Q: The target is an Rrf2 family transcriptional regulator from Paenibacillus.

Target sequence: MTKRNIGSLQYKSFGLALQALVVLAKDGGTCPSCEIAKMMSSEPTLLRRILAKLAKESILVTREGRDGGYTLNKAPDQLTLAEVYRALEVGEARHEAVSGTMCVSDFGTQMKTACCGILEEVDRSVTEVLKNYTVADVVRKAGY

Starting binder sequence: SVEEIIKKLKKLLKRGSSSAADVIVVALYYLYAEGVISEETFDKALKLVDKSDYEAILKLLGL

The two are predicted to dock like this:
Amino acid sequence: MTKRNIGSLQYKSFGLALQALVVLAKDGGTCPSCEIAKMMSSEPTLLRRILAKLAKESILVTREGRDGGYTLNKAPDQLTLAEVYRALEVGEARHEAVSGTMCVSDFGTQMKTACCGILEEVDRSVTEVLKNYTVADVVRKAGY
Amino acid sequence: SVEEIIKKLKKLLKRGSSSAADVIVVALYYLYAEGVISEETFDKALKLVDKSDYEAILKLLGL
């Protein structure tokens, strides 16, 4: 019961990441996490974790100093939503969430195996859609 | 490498400047992602960054 929100937490992370990337794309430069959090009215701790993960996956770079913070590692029109989706491991979280509903039994194990290929096909389809959109597209669609 | 990240992290934490907070978080995340520190340790360290308590992070990590 306490694990029911694992999948929704990763979709929340994807949504927060997109907002942060739009903020950075509009700014065009380097922005500290505290300023990004203010613009999004977001919890700073969760946002810092998301931004750090994006930096580990080379979507963002960080710099220290007074003018430091996060910067996009490539132009907004070169950064696909598929890259962001993969960096945040959203498909993996969905797979874990589905698997977590299955009982600890031979039946549950068989269900995990049966669903594996189907869930991979779903993830591939999501990625195929998302590769056609960039952060620049999101900026434009949001009216910026 | 992990060793270079630990060396850099130790230097930044000892300096204690809040202007390095984002770089510190990325370094901490890298150590977590590489399995050097646990998720629990990373979460604790992240809360300490929010408090600007860099000395406590040094103690937490054994640095």

A: All structures and effects on binding here are computed, not measured, and reflect how a prediction model judges the interface.

Q: What happens with valine 23 to isoleucine and valine 26 to leucine, in the binder's second helix?

A: The variant scores below the starting design, which remains the baseline. Position 23 loses the target's Arg63, and position 26 its Tyr70. Binder Ser19 also loses its backbone hydrogen bond to target Gly65, suggesting that the larger side chains disturb how the helix sits.

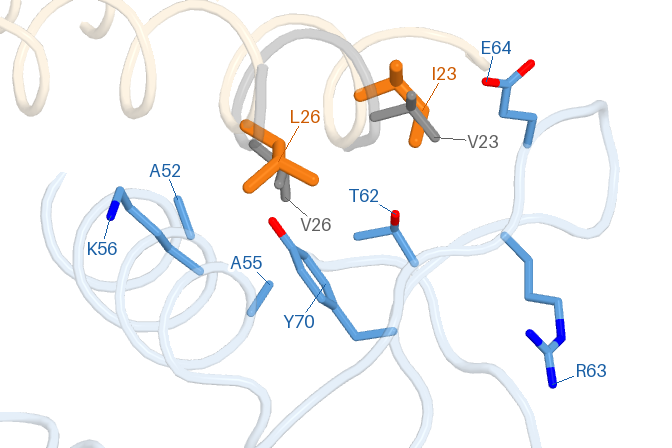
Valine 23 to isoleucine and valine 26 to leucine near target Thr62, Arg63 and Tyr70, with old side chains gray, new ones orange and target residues blue. Throughout, dashed lines are the polar contacts of just the one model drawn; some don't hold up in repeat predictions, and the text doesn't count them.

Q: And serine 19 to leucine in helix 2, with aspartate 43 to glycine in helix 3?

A: It scores about level with the baseline and is not kept. Leu19 retains the backbone bond to target Gly65 and adds packing against Arg66, while Gly43 gives up a salt bridge to target Arg49. The gain and loss may cancel, or both may matter little.

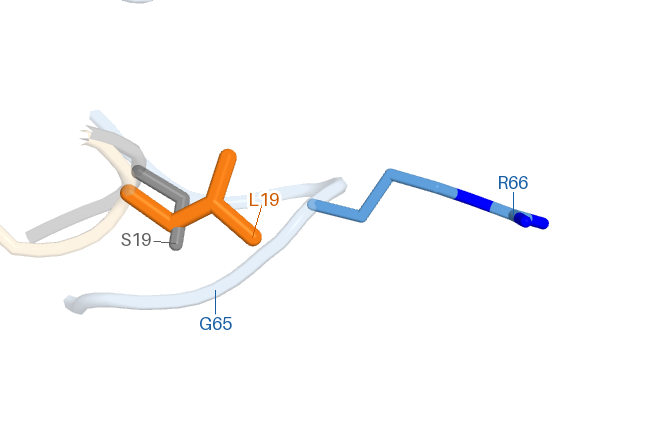
Serine 19 to leucine beside target Gly65 and Arg66.

Q: What about aspartate 22 to isoleucine and valine 23 to glutamate, both in helix 2?

A: This is predicted to bind far worse. In the baseline, Asp22 hydrogen-bonds to the side chain and backbone of target Ser33, and Val23 lies against target Glu64. The variant has no reliable placement, but isoleucine's side chain cannot make those bonds, and glutamate might repel Glu64.

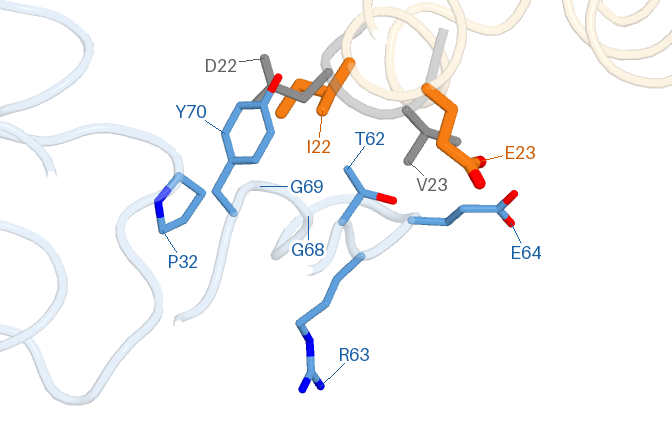
Aspartate 22 to isoleucine and valine 23 to glutamate, with target Thr62, Glu64 and Tyr70.

Q: How about aspartate 22 to tyrosine, valine 26 to alanine, tyrosine 30 to histidine and leucine 46 to phenylalanine?

A: By the model, that variant is far less likely to bind. Besides removing Asp22, it shrinks the side chain covering the target's Ala52, Ala55, Thr62 and Tyr70, and alters those touching its Lys56 and Thr45. The new arrangement is uncertain, and no single edit can be blamed.

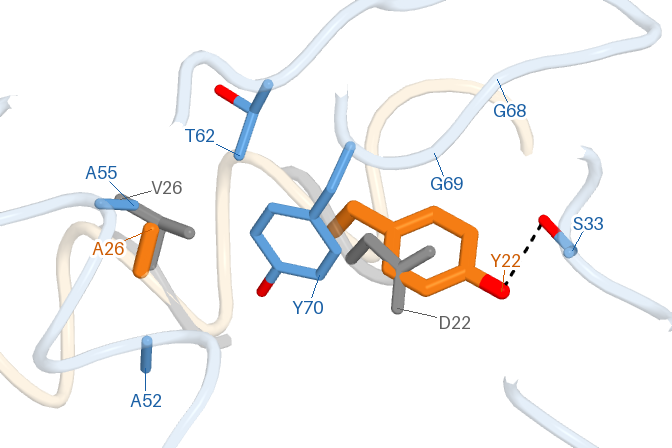
Aspartate 22 to tyrosine and valine 26 to alanine, with target Ser33, Ala52 and Tyr70.

Q: And aspartate 22 to phenylalanine, valine 23 to proline, tyrosine 30 to phenylalanine and phenylalanine 42 to tyrosine?

A: It scores far below the baseline, and its contacts cannot be trusted. Phenylalanine has no polar group for target Ser33, and proline may distort helix 2. What becomes of the packing of positions 30 and 42 against target Lys56 and Arg49 is unclear.

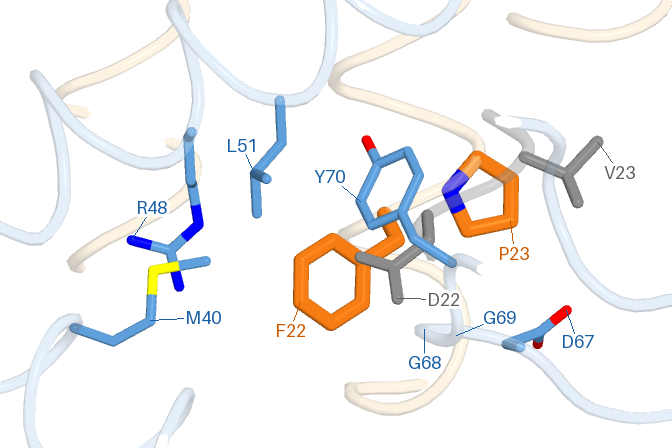
Aspartate 22 to phenylalanine and valine 23 to proline, with target Arg48, Gly69 and Tyr70.

Q: What do arginine 15 to glutamine in helix 1 and leucine 46 to phenylalanine in helix 3 do?

A: They are predicted to destabilize the complex greatly. Neutral Gln15 loses the salt bridge to target Glu64, and binder Ser19 lets go of target Gly65. Phe46 reaches the target's Arg48 and Arg49 as well as Thr45, so touching more residues is no guarantee of improvement. Either edit could be responsible.

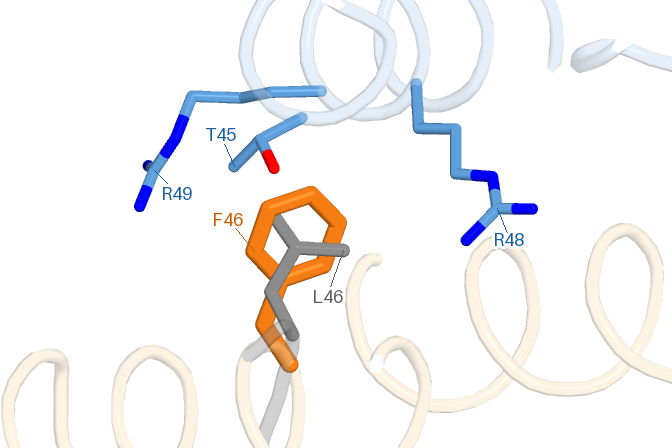
Leucine 46 to phenylalanine beside target Thr45, Arg48 and Arg49.

Q: What about serine 19 to glycine, with glutamate 39 to aspartate in helix 3?

A: This variant scores above the baseline and replaces it. Gly19 keeps the bond to target Gly65, which needs no side chain, and the shorter Asp39 still pairs with target Arg49. Binder Glu34 loses its salt bridge to target Lys56. These contacts do not explain the gain.

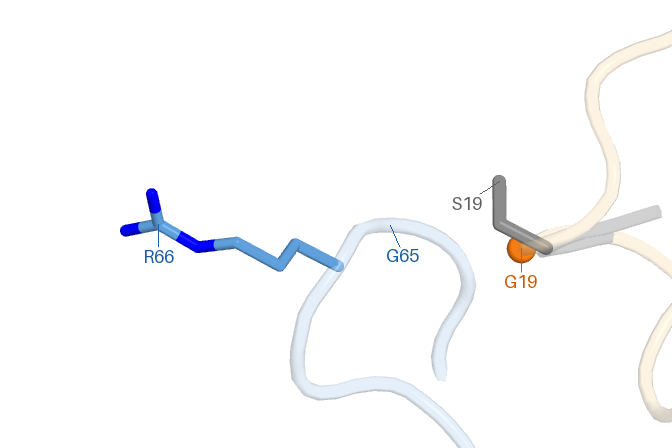
Serine 19 to glycine beside target Gly65 and Arg66.

Q: And tyrosine 32 to asparagine in helix 2, with leucine 46 to phenylalanine?

A: The pair is predicted to bind far worse, with no dependable docking. Binder Tyr32 only grazes target Arg49 in the baseline, while Leu46 rests on target Thr45. Phe46 again accompanies a large drop, so its ring may fit poorly, though it is not tested alone.

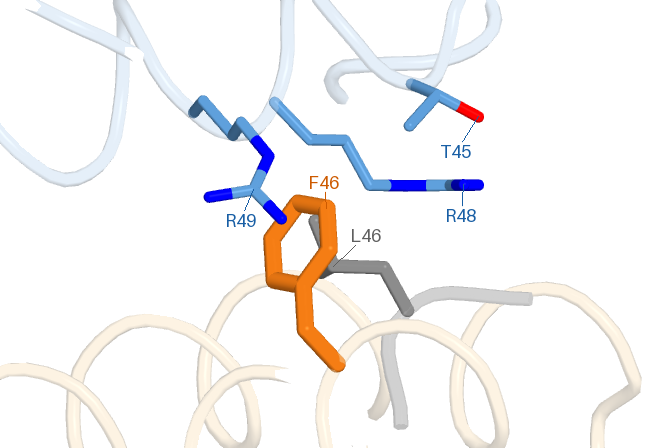
Leucine 46 to phenylalanine, with target Thr45, Arg48 and Arg49.

Q: How do aspartate 22 to threonine and aspartate 39 to glutamate fare?

A: They score far below the baseline. Glu39 restores the starting residue and keeps its bridge to target Arg49. Thr22 still sits against the target's Gly69 and Tyr70, but loses the hydrogen bonds to Ser33 and the salt bridge that this baseline makes to Arg48. The missing carboxylate at 22 is the likelier cause.

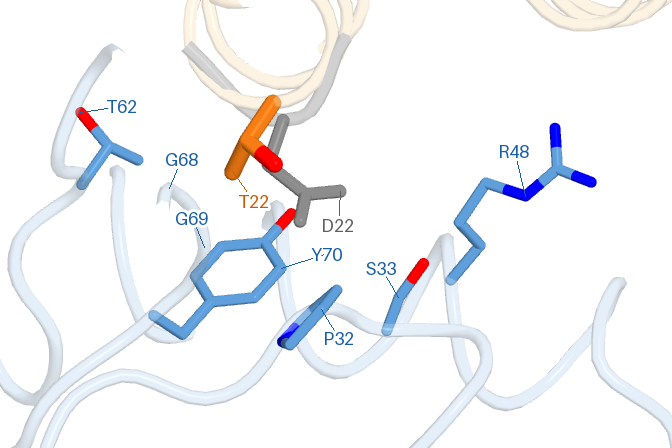
Aspartate 22 to threonine among target Ser33, Arg48, Gly69 and Tyr70.

Q: What of valine 23 to methionine, tyrosine 32 to lysine, glutamate 34 to methionine and phenylalanine 42 to glutamate?

A: Binding is far less likely, by the model. Glu42 forms no lasting contact with target Arg49 despite the opposite charge, whereas phenylalanine packs against it. Lys32 and Met34 hold nothing steadily. Met23 loses target Arg63, and binder Gly19 loses its bond to Gly65, so several losses may add up.

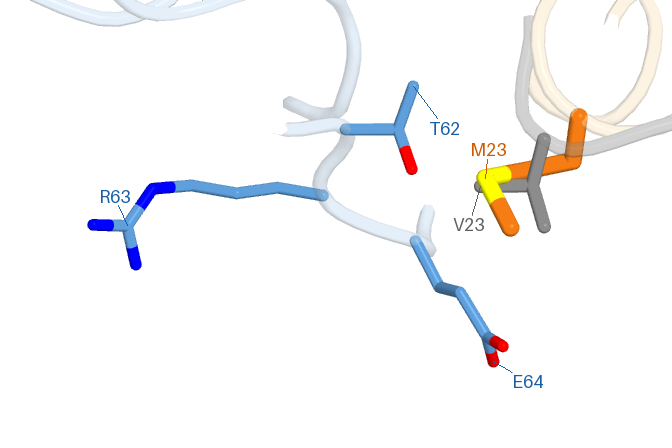
Valine 23 to methionine beside target Thr62, Arg63 and Glu64.

Q: And aspartate 22 to valine, valine 26 to methionine, tyrosine 29 to alanine and valine 49 to isoleucine?

A: That scores far below the baseline, and the model cannot place it with confidence. The edits remove the hydrogen-bonding partner of target Ser33 and the ring lying across target Ala52, Lys53 and Lys56. Both are plausible costs, as is crowding by Met26. Binder Val49, in helix 3, hardly reaches the target to begin with.

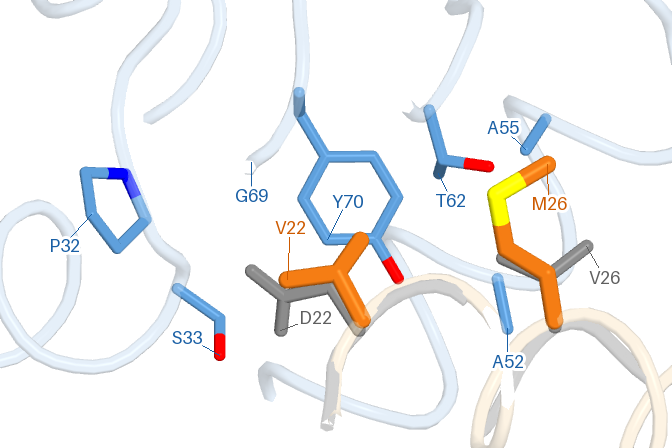
Aspartate 22 to valine and valine 26 to methionine, laid onto the earlier design's pose near target Ser33, Ala52 and Tyr70.

Q: What happens with alanine 20 to aspartate and valine 25 to aspartate, in helix 2?

A: They are predicted to stabilize the complex, and both carry forward. Asp25 turns simple packing against target Arg48 into a salt bridge, taking over from Asp22. Asp20 replaces Gly19 in bonding to the backbone of target Gly65, though it sits near the like-charged Glu64. Binder Leu46 gains a backbone hydrogen bond to Arg48, while Asp43 loses its bridge to target Arg49. The new polar contacts seem to outweigh the costs, but neither edit is isolated.

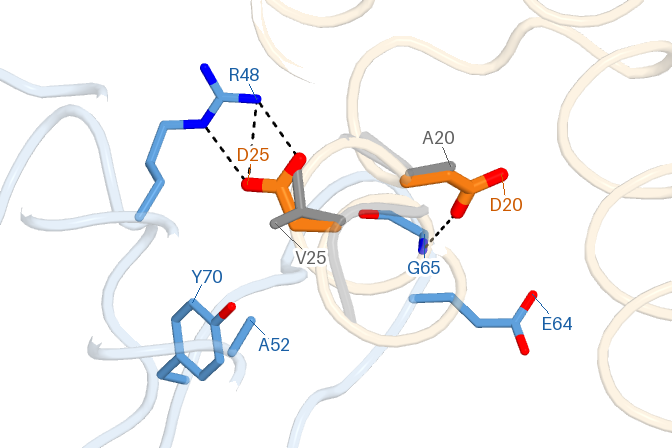
Alanine 20 to aspartate and valine 25 to aspartate near target Arg48, Glu64 and Gly65.

Q: How about valine 23 to threonine and phenylalanine 42 to leucine?

A: Predicted binding is about the same, so the baseline stands. Threonine, close to valine in shape, adds a hydrogen bond to target Thr62 but no longer packs against Arg63. Leu42 still leans on target Arg49, suggesting that this contact need not be aromatic.

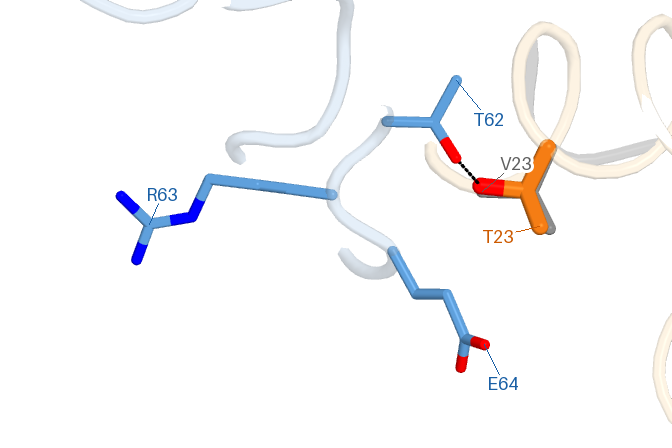
Valine 23 to threonine beside target Thr62, Arg63 and Glu64.

Q: And aspartate 25 to proline with glutamate 34 to valine?

A: The variant is predicted to bind far worse. Pro25 loses the salt bridge to target Arg48, although binder Asp22 picks one up. Since earlier baselines manage with valine at 25, proline's strain on the helix may add to the loss of charge. Position 34 gives up only a marginal contact with target Lys56.

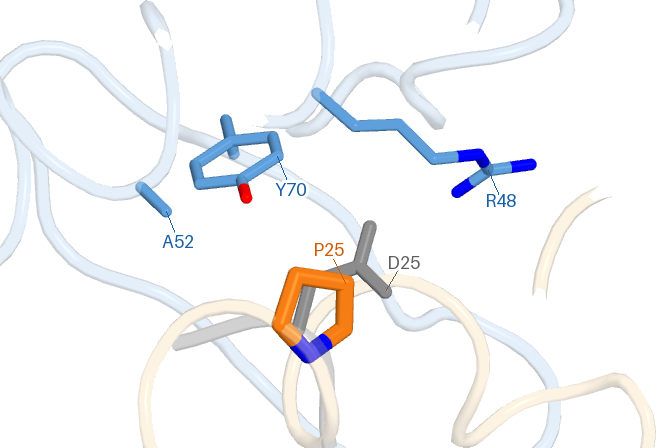
Aspartate 25 to proline near target Arg48, Ala52 and Tyr70.

Q: What about tyrosine 30 to phenylalanine, with aspartate 50 to methionine in helix 3?

A: It scores about even with the baseline and is not adopted. Phe30 rests on target Lys56 as tyrosine does, so the hydroxyl looks dispensable. Met50 packs against target Pro44 and Arg48, where aspartate only brushes Arg48, without evident benefit.

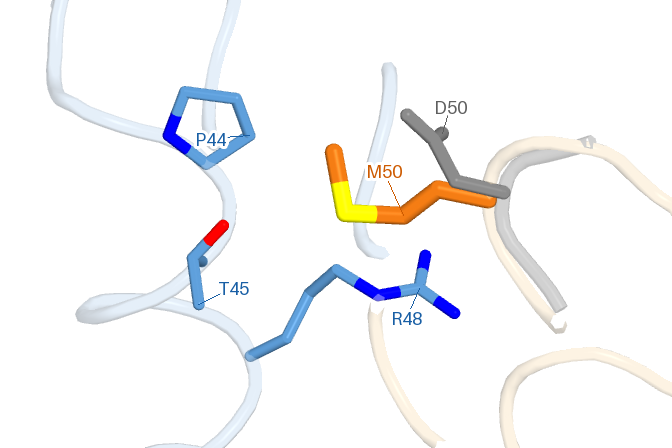
Aspartate 50 to methionine near target Pro44, Thr45 and Arg48.

Q: And leucine 12 to aspartate in helix 1, with alanine 33 to valine in helix 2?

A: These are predicted to destabilize the complex. Asp12 puts a negative charge near target Glu64, which leucine only skims, and unlike Asp20 it gains no hydrogen bond in return. Val33 keeps alanine's contact with target Lys56. Repulsion is a reasonable guess, though binder Leu46 also loses its backbone bond to target Arg48.

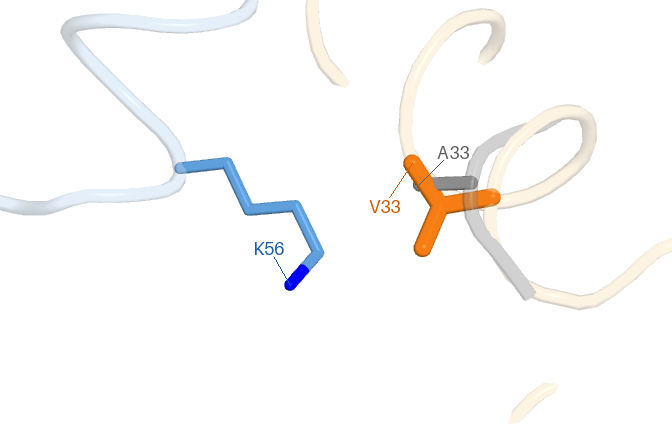
Alanine 33 to valine beside target Lys56.

Q: What comes of glutamate 3 to proline, alanine 21 to serine, valine 23 to threonine and tyrosine 30 to isoleucine?

A: This variant is more likely to bind, by the model, and becomes the baseline. Thr23 again hydrogen-bonds to target Thr62, Ile30 maintains the packing against target Lys56, and binder Asp43 regains its bridge to target Arg49. Pro3 in helix 1 and Ser21 in helix 2 have no persistent contact with the target. Thr23 brings no net gain alongside Leu42, so it cannot simply take the credit here.

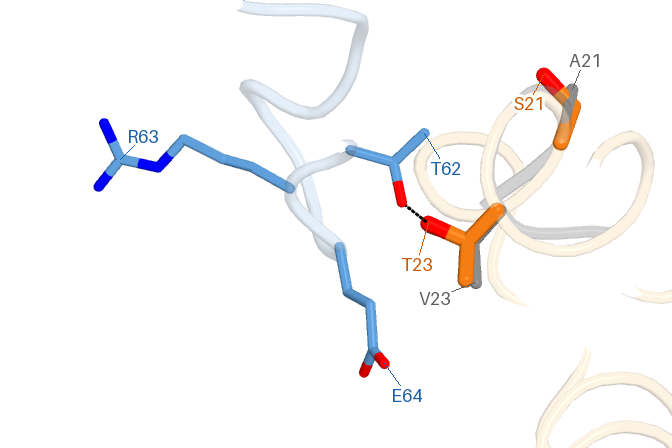
Valine 23 to threonine and alanine 21 to serine, with target Thr62, Arg63 and Glu64.

Q: How about aspartate 20 to arginine and valine 26 to isoleucine?

A: They score far below the baseline. Arginine might seem a natural partner for target Glu64, yet it settles on nothing and forfeits the bond to Gly65. Binder Lys8 and Arg15 also lose their bridges to Glu64, perhaps because positive charges crowd together. Ile26 keeps valine's contacts and adds target Thr62, but its bulk could contribute too.

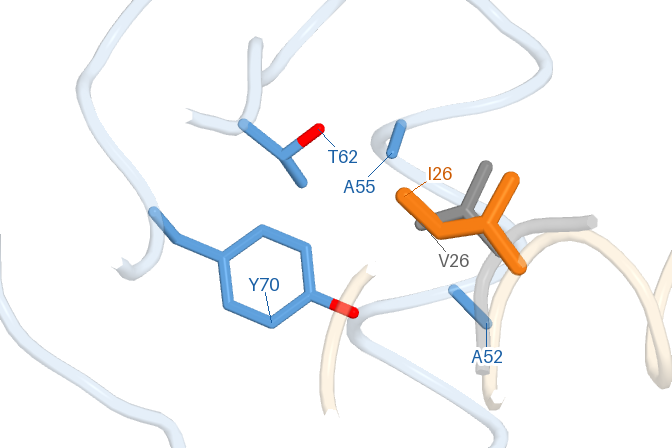
Valine 26 to isoleucine among target Ala52, Ala55, Thr62 and Tyr70.

Q: And aspartate 22 to tyrosine with aspartate 25 to glutamate?

A: That is predicted to bind far worse. Glu25 preserves the salt bridge to target Arg48. Tyr22 lies against the target's Gly68, Gly69 and Tyr70 but loses the hydrogen bonds to Ser33, which again points to position 22 as the probable cause.

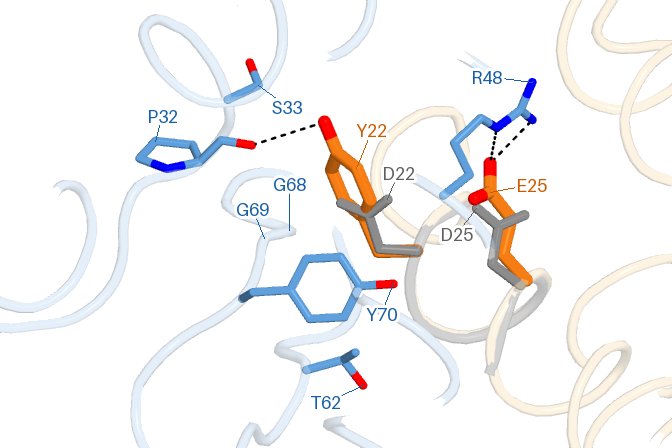
Aspartate 22 to tyrosine and aspartate 25 to glutamate near target Ser33, Arg48 and Tyr70.

Q: Which design is best overall?

A: The one carrying Pro3, Gly19, Asp20, Ser21, Thr23, Asp25, Ile30 and Asp39. It scores far above the start, with a confidently predicted interface.

Its sequence: SVPEIIKKLKKLLKRGSSGDSDTIDVALYILYAEGVISDETFDKALKLVDKSDYEAILKLLGL

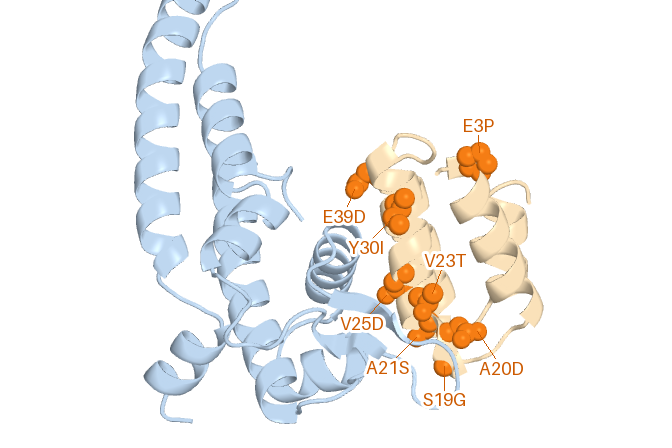
The whole final complex, with the target pale blue, the binder pale orange and side chains that differ from the start as orange spheres.

Q: What does this target want from a binder?

A: The predictions favor an interface centered on helix 2, with Asp22 hydrogen-bonding to target Ser33. Every variant replacing it scores far lower, though always with other edits. Around it they favor short polar side chains: Asp20 for the backbone of target Gly65, Thr23 for target Thr62 and Asp25 for target Arg48. Compact Val26 suits the patch of target Ala52, Ala55 and Tyr70, while Tyr29 and a hydrophobic residue at 30 cover target Lys56.

On the flanks, they favor positive Lys8 and Arg15 facing target Glu64, acids at 39 and 43 with a hydrophobic residue at 42 around target Arg49, and Leu46 against target Arg48. With the caution that these edits come in combinations, the predictions argue against larger side chains at 23 and 26, phenylalanine at 46, proline at 23 or 25, aspartate at 12 and arginine at 20.